# Refining a nanobody against a bacterial C-methyltransferase domain-containing protein

The target, a C-methyltransferase domain-containing protein or a domain of it: MEEREQQGKRVVLWGGGSKAVSFLTRIEGSDSIEQVVDINPHKQGAFMPGTGQMVIAPADLRAAPPDTVIVANPVYEVEIGATLGSLGLSPELLCLDG

The starting nanobody, numbered sequentially rather than by an antibody scheme: QVQLQESGGGLVQAGGSLRLSCAVSGSPVSLIVMDWYRQAPGKQRELVASLGRYGSTNYADSVKGRFTITRDNAKNTVYLQMNSLKPEDTAVYYCHAIEEDPDEPGGFLHYWGQGTQVTVSS

This is the structural model for those sequences.
């Protein structure tokens, strides 16, 4: 059984576009990011190319509340924070570099 | 249009069990995020359990290990199995559904049932 150092800690990536693909393919430990959030309904229910994270819709975070949300595109940080707040969630927000 | 109808509430002795049902119409239950909320007299409504479209579940700390949310896609119904009930669980229980609002990015549509009373006697 693997070490569960962050068994209650969940990290999701918000935005399933090219920045997310680039980030997930570059980092060590991308398998610890289980899910990617995207507002595009055509992406939801599919899986990220290469790394295989499931793409979910924002409302699904109610059933899988994250401790940390990585924001792939920093220009949307305020908007994403507001959306998370309307779901009753207050995770840590971390932006990829701008 | 999504409509929700709860059933299964009632009076139960502490330590007992109940199963609440929420019949869903207007959408397959597998396509929406389903929640149970409860509201005790004089208190704010609180989230009890949530079930995502892709099978994730989350529970309030006060009910973890005692309550289980499930769905039956064939019956288009969501359940809340409540075990080891305590007087503190006394409340009106509401079925709730949430989905993204297609007309307002970042917004959500909410659907509520009428509620079912659960009373746990000591």
């Amino acid at each position: 059984m693997e070490e569960r150092e962050q068994q209650g800690k969940r990290v999701v990536l918000w935005g399933g576009g090219s920045k997310a693909v680039s980030f997930l393919t570059r980092i060590e430990g991308s398998d610890s990011i289980e899910q990617v959030v995207d507002i595009n309904p055509h992406k939801q229910g599919a899986f990220m190319p290469g790394t295989g994270q499931m793409v979910i819709a924002p409302a699904d975070l109610r059933a899988a509340p994250p401790d940390t949300v990585i924001v792939a595109n920093p220009v949307y940080e305020v908007e994403i924070g507001a959306t998370l707040g309307s779901l009753g969630l207050s995770p840590e927000l971390l932006c990829l570099d701008g | 249009q999504v409509q929700l109808q709860e059933s299964g509430g009632g009076l139960v002795q502490a330590g007992g069990s109940l199963r609440l049902s929420c019949a869903v119409s207007g959408s397959p239950v597998s396509l929406i995020v389903m929640d149970w909320y409860r509201q005790a007299p004089g208190k704010q409504r609180e989230l009890v359990a949530s079930l995502g479209r892709y099978g994730s579940t989350n529970y309030a700390d006060s009910v973890k290990g005692r309550f289980t949310i499930t769905r039956d896609n064939a019956k288009n119904t969501v359940y809340l199995q409540m075990n080891s009930l305590k007087p503190e669980d006394t409340a009106v229980y509401y079925c709730h559904a949430i989905e993204e609002d297609p007309d307002e990015p970042g917004g959500f549509l909410h659907y509520w049932g009428q509620g079912t009373q659960v009373t746990v006697s000591s």

All structures and changes in binding here are computed predictions, not measurements.

## Phe108 to Leu

Phe108, in the binder's CDR3 loop, rests against the target's Pro58, Ala59, Thr83 and Leu87. Can a smaller hydrophobic side chain do the same job?

Predicted affinity falls, so the starting sequence remains the working design. Leucine loses Pro58, and the binder's Val33 and Arg53 lose contacts with target Asp60. The ring probably fills this patch better and helps seat the other loops.

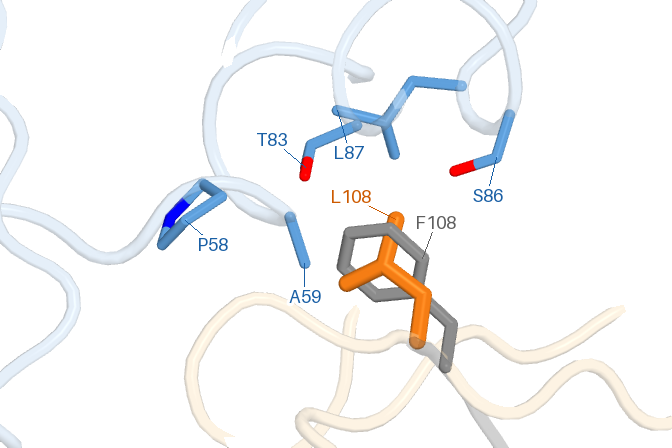
Phe108 to Leu, with the old side chain gray, the new one orange, and target residues including Pro58, Ala59, Thr83 and Leu87 blue. The close-ups each come from a single predicted structure, whose polar contacts are dashed; the text follows the consensus of the predictions, so the two can differ.

## Gly106 to His

Gly106, also in CDR3, only grazes the target's Thr83 and Ser86. What happens when it becomes histidine?

Predicted affinity rises, and His106 joins the working design. It lies against target Glu79 and hydrogen-bonds to Thr83, while binder Ile98 gains contact with target Arg62. These contacts may help, or replacing flexible glycine may simply steady the loop.

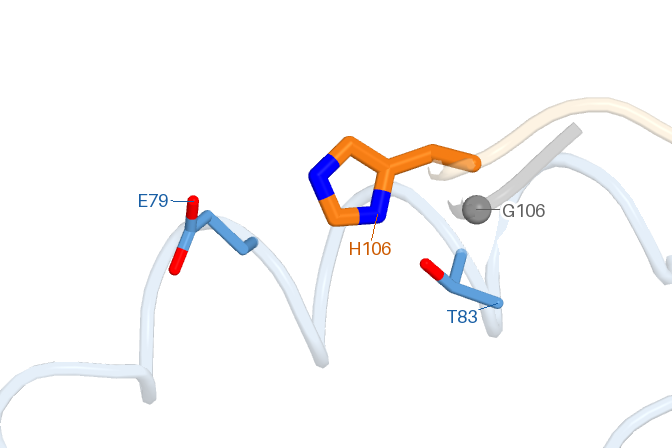
Gly106 to His, beside target Glu79 and Thr83.

## Tyr54 to Ile

In CDR2, Tyr54 covers the target's Gly45, Met54, Ile56 and Asp60. Does isoleucine suit this partly hydrophobic surface?

Predicted affinity falls sharply, and tyrosine stays. Of those partners, isoleucine keeps only Met54. Binder His106 picks up target Ile39, but the binder's Val33 and Arg53 lose contacts with Asp60. A short, branched side chain apparently cannot span what the flat ring covers.

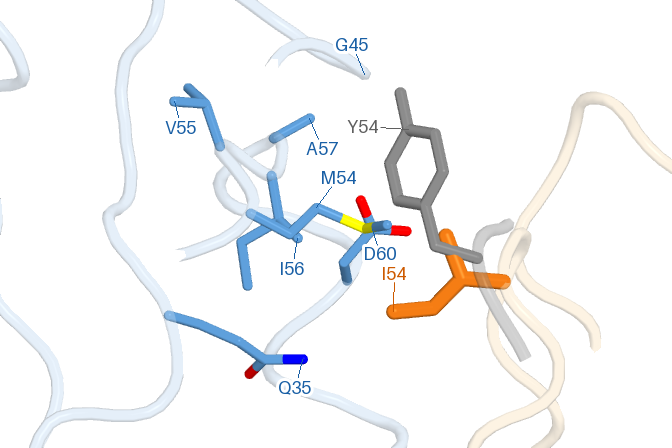
Tyr54 to Ile, with target residues including Gly45, Met54, Ile56 and Asp60.

## Arg53 to Ala

Arg53 in CDR2 presses against target Asp60, forming a salt bridge and a backbone hydrogen bond. How does the binder fare with alanine here?

The mutant shows a large fall in predicted affinity and is dropped. It cannot be placed reliably on the target, so its contacts are unknown. Loss of the charge pair is the likely cause.

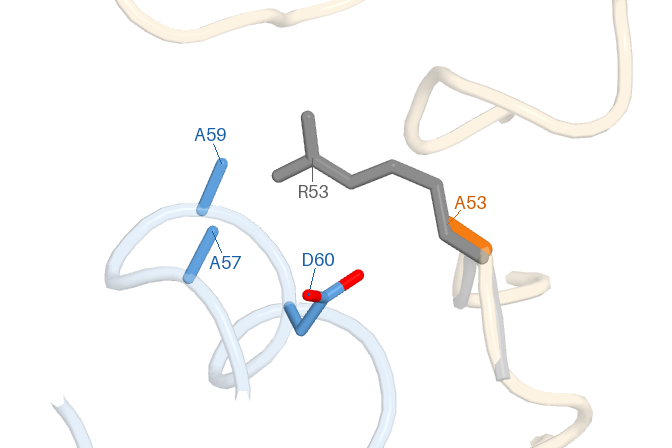
Arg53 to Ala, near target Ala57, Ala59 and Asp60.

## His106 to Asn

The binder's His106 touches target Glu79 and hydrogen-bonds to Thr83. What does asparagine, smaller but still polar, change?

Predicted affinity holds about level, and histidine is retained. Asparagine gives up Glu79 but touches and hydrogen-bonds to Thr83, and binder Ile98 gains target Ala59. The histidine ring itself seems dispensable.

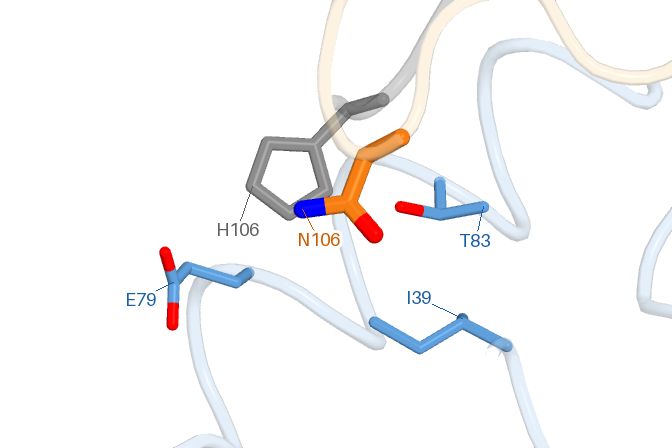
His106 to Asn, with target Ile39, Glu79 and Thr83.

## Thr57 to Val

Thr57 in CDR2 just brushes target Ala63. Does it matter if its hydroxyl becomes a methyl group?

There is little change in predicted affinity, so threonine stays. Valine is just as peripheral, although binder Ile98 gains contact with target Ala59. This position probably lies too far out for the swap to count.

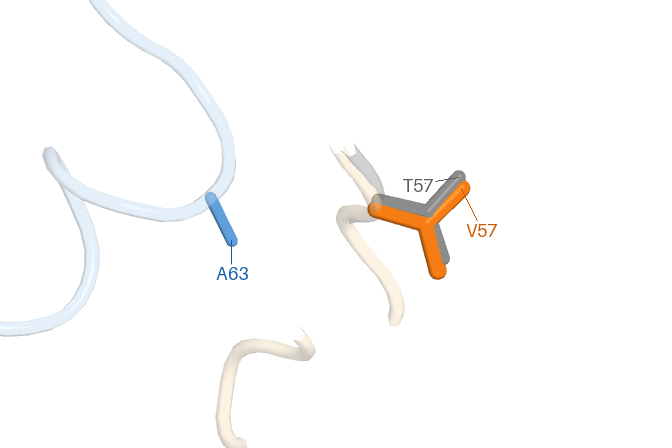
Thr57 to Val, next to target Ala63.

## Arg53 to Asn

The binder's Arg53 holds target Asp60 through packing, a backbone hydrogen bond and a salt bridge. Can a neutral hydrogen-bond donor stand in?

Predicted affinity falls steeply, and the mutant is set aside. No dependable model of the complex emerges. Polarity alone seems a poor substitute for arginine's reach and positive charge.

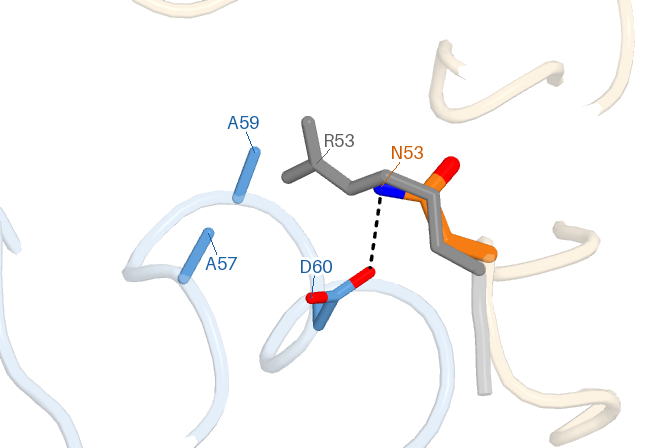
Arg53 to Asn, near target Ala57, Ala59 and Asp60.

## His106 to Ala

The binder's His106 meets target Glu79 and makes its hydrogen bond to Thr83. What if the side chain is trimmed to a methyl group?

Predicted affinity is essentially unchanged, and the working design keeps histidine. Alanine only skims the target's Glu79, Thr83 and Ser86, so the hydrogen bond appears unnecessary. Since histidine, asparagine and alanine perform alike, the earlier gain probably comes from removing glycine and restricting the loop's motion.

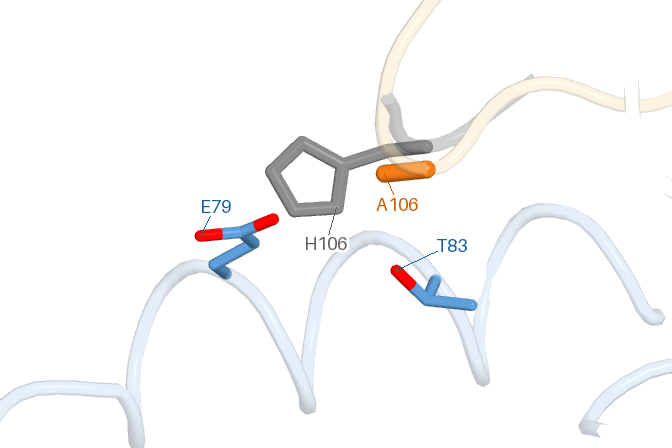
His106 to Ala, beside target Glu79 and Thr83.

## Tyr54 to His and Ile98 to Arg

Binder Tyr54 lies across the target's Gly45, Met54, Ile56 and Asp60, while Ile98 in CDR3 touches target Arg62. What do a smaller ring and a new positive charge do together?

They bring a large fall in predicted affinity, and neither is kept. The mutant's position on the target is uncertain. Histidine may cover too little surface, and the new arginine may repel Arg62, but the effects cannot be separated.

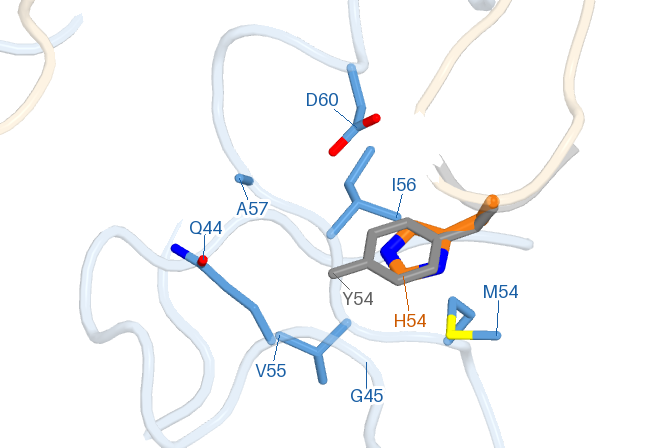
Tyr54 to His, with the mutant laid onto the earlier design's pose, near target Gly45, Met54, Ile56 and Asp60.

## Asp35 to Glu

Asp35 in CDR1 forms a salt bridge with target Arg62. Does the same charge on a longer side chain make a difference?

Predicted affinity rises, and Glu35 is carried forward. It preserves the salt bridge and also lies against Arg62, although binder Ile98 loses its contact there. The extra methylene plausibly lets the charges meet in a more comfortable geometry.

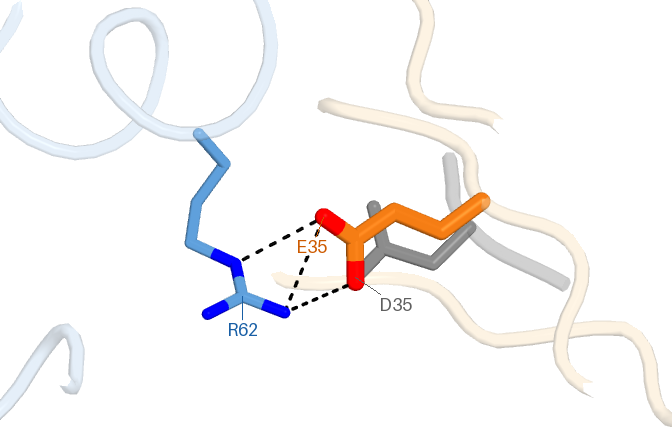
Asp35 to Glu, with target Arg62.

## Ser56 to Leu

Ser56 in CDR2 hydrogen-bonds to target Gln35 and touches Ala63. How does trading its hydroxyl for hydrophobic bulk turn out?

The trade leaves predicted affinity about where it was, and leucine is not adopted. It reaches the target's Gln35, Ile56, Ala63 and Ala64 but gives up the hydrogen bond. The gain and the loss may cancel.

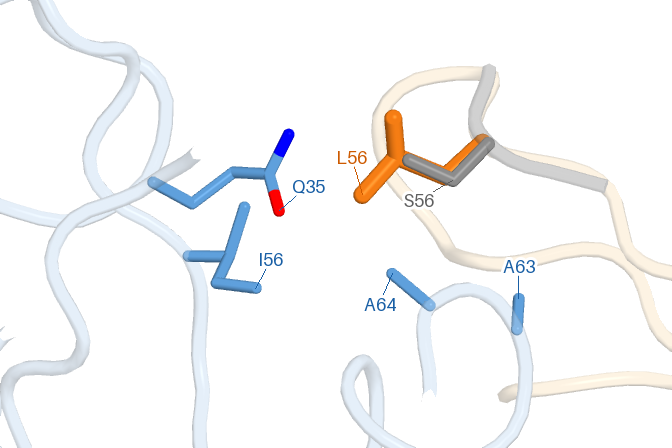
Ser56 to Leu, among target Gln35, Ile56, Ala63 and Ala64.

## Arg53 to Ile

Binder Arg53 leans on target Asp60 as well as pairing with its charge. Could isoleucine's nonpolar bulk serve instead?

Predicted affinity falls a long way, so arginine remains. The mutant has no convincing placement on the target. With small, polar and hydrophobic replacements all faring badly, the long, positively charged side chain looks like the essential feature.

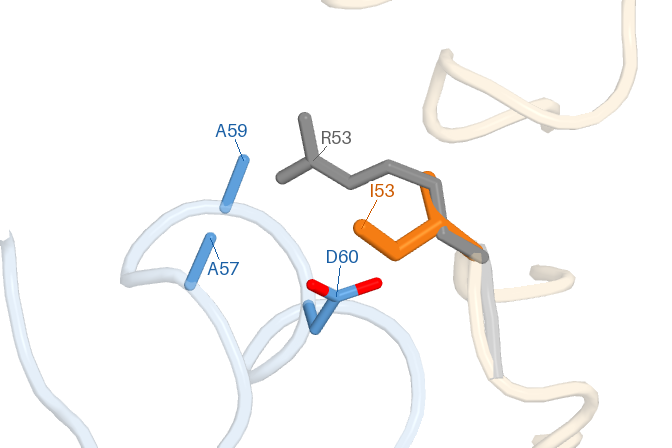
Arg53 to Ile, with the mutant laid onto the earlier design's pose, near target Ala57, Ala59 and Asp60.

## Asn58 to Ile

Asn58 in CDR2 sits against the target's Ala63 and Pro65. Do these nonpolar residues prefer a nonpolar partner?

Predicted affinity hardly moves, and asparagine stays. Isoleucine touches the same residues, suggesting that this spot accepts either chemistry at a similar size.

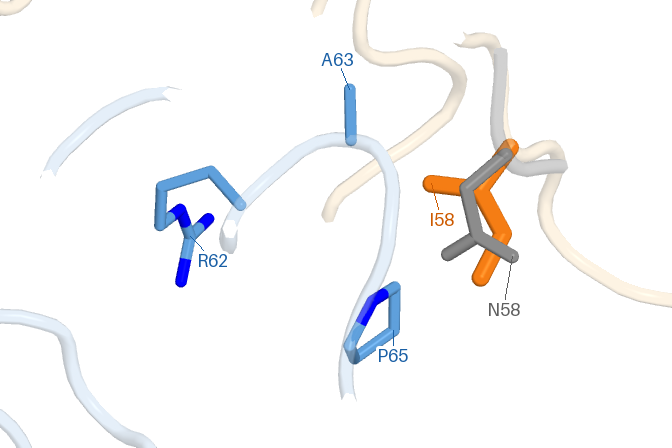
Asn58 to Ile, beside target Arg62, Ala63 and Pro65.

## Pro105 to Lys

Pro105 in CDR3 makes only glancing contact with target Thr83. What follows when rigid proline becomes flexible, charged lysine?

The mutant roughly matches the working design in predicted affinity and is not taken up. Lysine reaches target Ile39 but forms no salt bridge, and that contact seems to bring little net benefit.

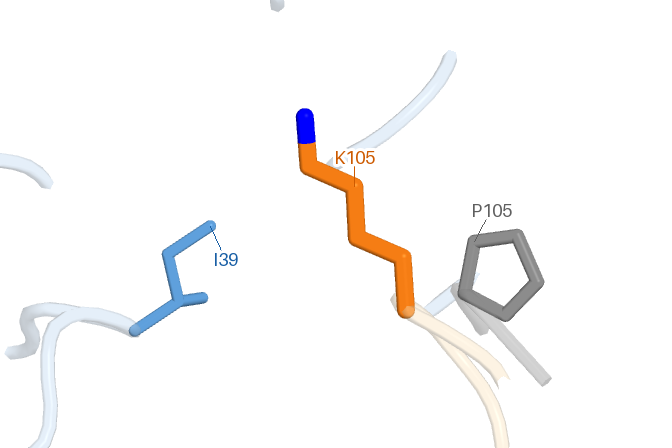
Pro105 to Lys, with target Ile39.

## Ser56 to Tyr and Ile98 to Leu

Binder Ser56 hydrogen-bonds to target Gln35 and touches Ala63, while binder Ile98 now only skirts the target's Ala59 and Leu87. What comes of adding a ring at one site and moving a branch at the other?

Predicted affinity rises, and both mutations enter the working design. Tyr56 loses the hydrogen bond but spreads over the target's Gln35, Met54, Ile56, Ala63 and Ala64. Leu98 settles against target Ala59 and Arg62. Fuller packing is a likely reason, though neither mutation is tested alone, so neither can take the credit.

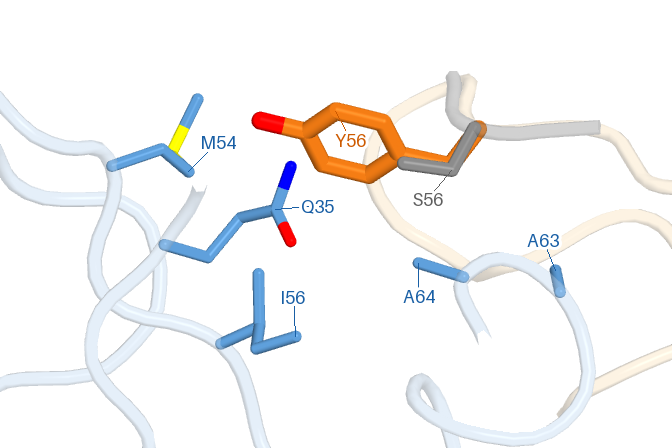
Ser56 to Tyr, among target Gln35, Met54, Ile56, Ala63 and Ala64.

## Tyr54 to Trp

Binder Tyr54 now contacts the target's Gln44, Gly45, Ile56 and Asp60. How does this surface receive a larger aromatic side chain?

Predicted affinity stays much the same, and tyrosine is kept. Tryptophan retains those partners and adds target Met54 and Ala57. Given the isoleucine result, the site seems to need a broad ring, and tyrosine is apparently broad enough.

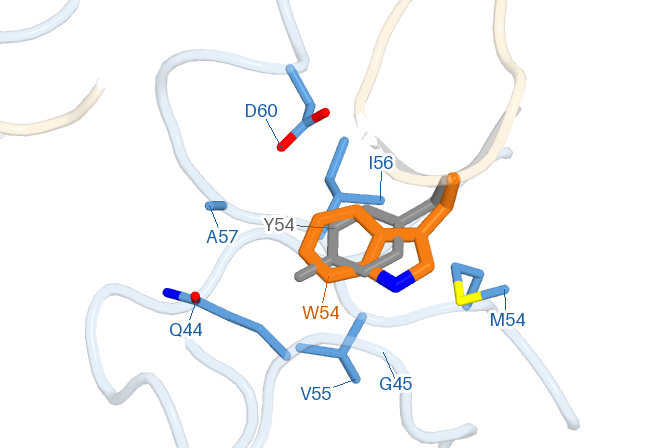
Tyr54 to Trp, with target residues including Gln44, Gly45, Met54, Ile56, Ala57 and Asp60.

## Leu51 to His

Leu51 in CDR2 scarcely reaches target Ala63. What does a polar ring do here?

No clear shift in predicted affinity results, and leucine remains. Histidine is equally marginal to the interface, which probably explains the tolerance. Binder Tyr56 loses its contact with target Met54 at no evident cost.

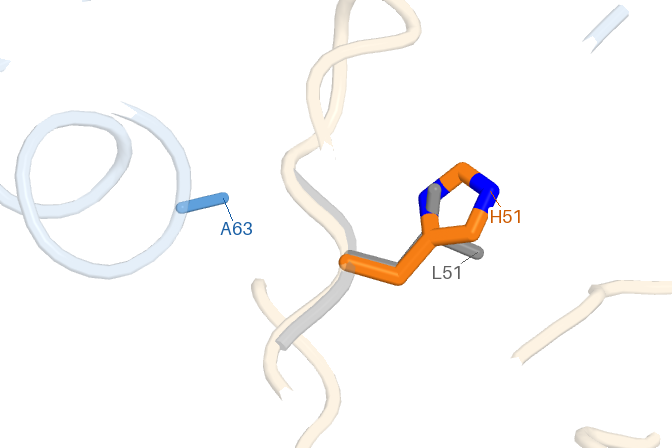
Leu51 to His, next to target Ala63.

## The final design and what the target wants

The best design carries Asp35 to Glu, Ser56 to Tyr, Ile98 to Leu and Gly106 to His. Its predicted affinity is far above that of the start, and its interface is modelled with confidence.

Final sequence: QVQLQESGGGLVQAGGSLRLSCAVSGSPVSLIVMEWYRQAPGKQRELVASLGRYGYTNYADSVKGRFTITRDNAKNTVYLQMNSLKPEDTAVYYCHALEEDPDEPHGFLHYWGQGTQVTVSS

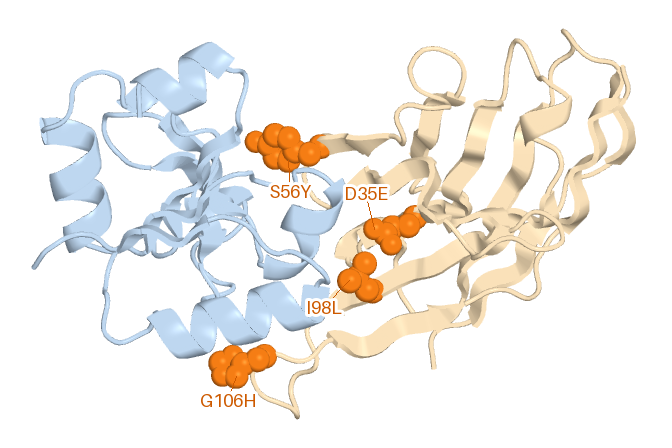
The whole final complex, with the target pale blue, the binder pale orange and the side chains that differ from the start as orange spheres.

The predictions favor a binder that complements the charges of the target's Asp60 and Arg62. Binder Arg53 pairs with Asp60, and every replacement tried is very costly. Opposite Arg62, glutamate is preferred to aspartate at binder position 35, and framework Tyr37 adds a hydrogen bond.

Around these charges, the predictions favor broad aromatic side chains on the binder: tyrosine or tryptophan at 54, and phenylalanine over leucine at 108. Tyr56 and Leu98 are favored as a pair. At 106, histidine improves on glycine, and asparagine or alanine serves about as well. The binder's Val33, Ser50 and Glu100 also contact the target but, like Tyr37, are untested.

The changes to avoid, by these predictions, are removing Arg53, exchanging the rings at 54 or 108 for smaller aliphatic groups, and combining His54 with Arg98. The substitutions tried at binder positions 51, 57, 58 and 105 make little difference, and extra contacts alone do not guarantee a rise in predicted affinity.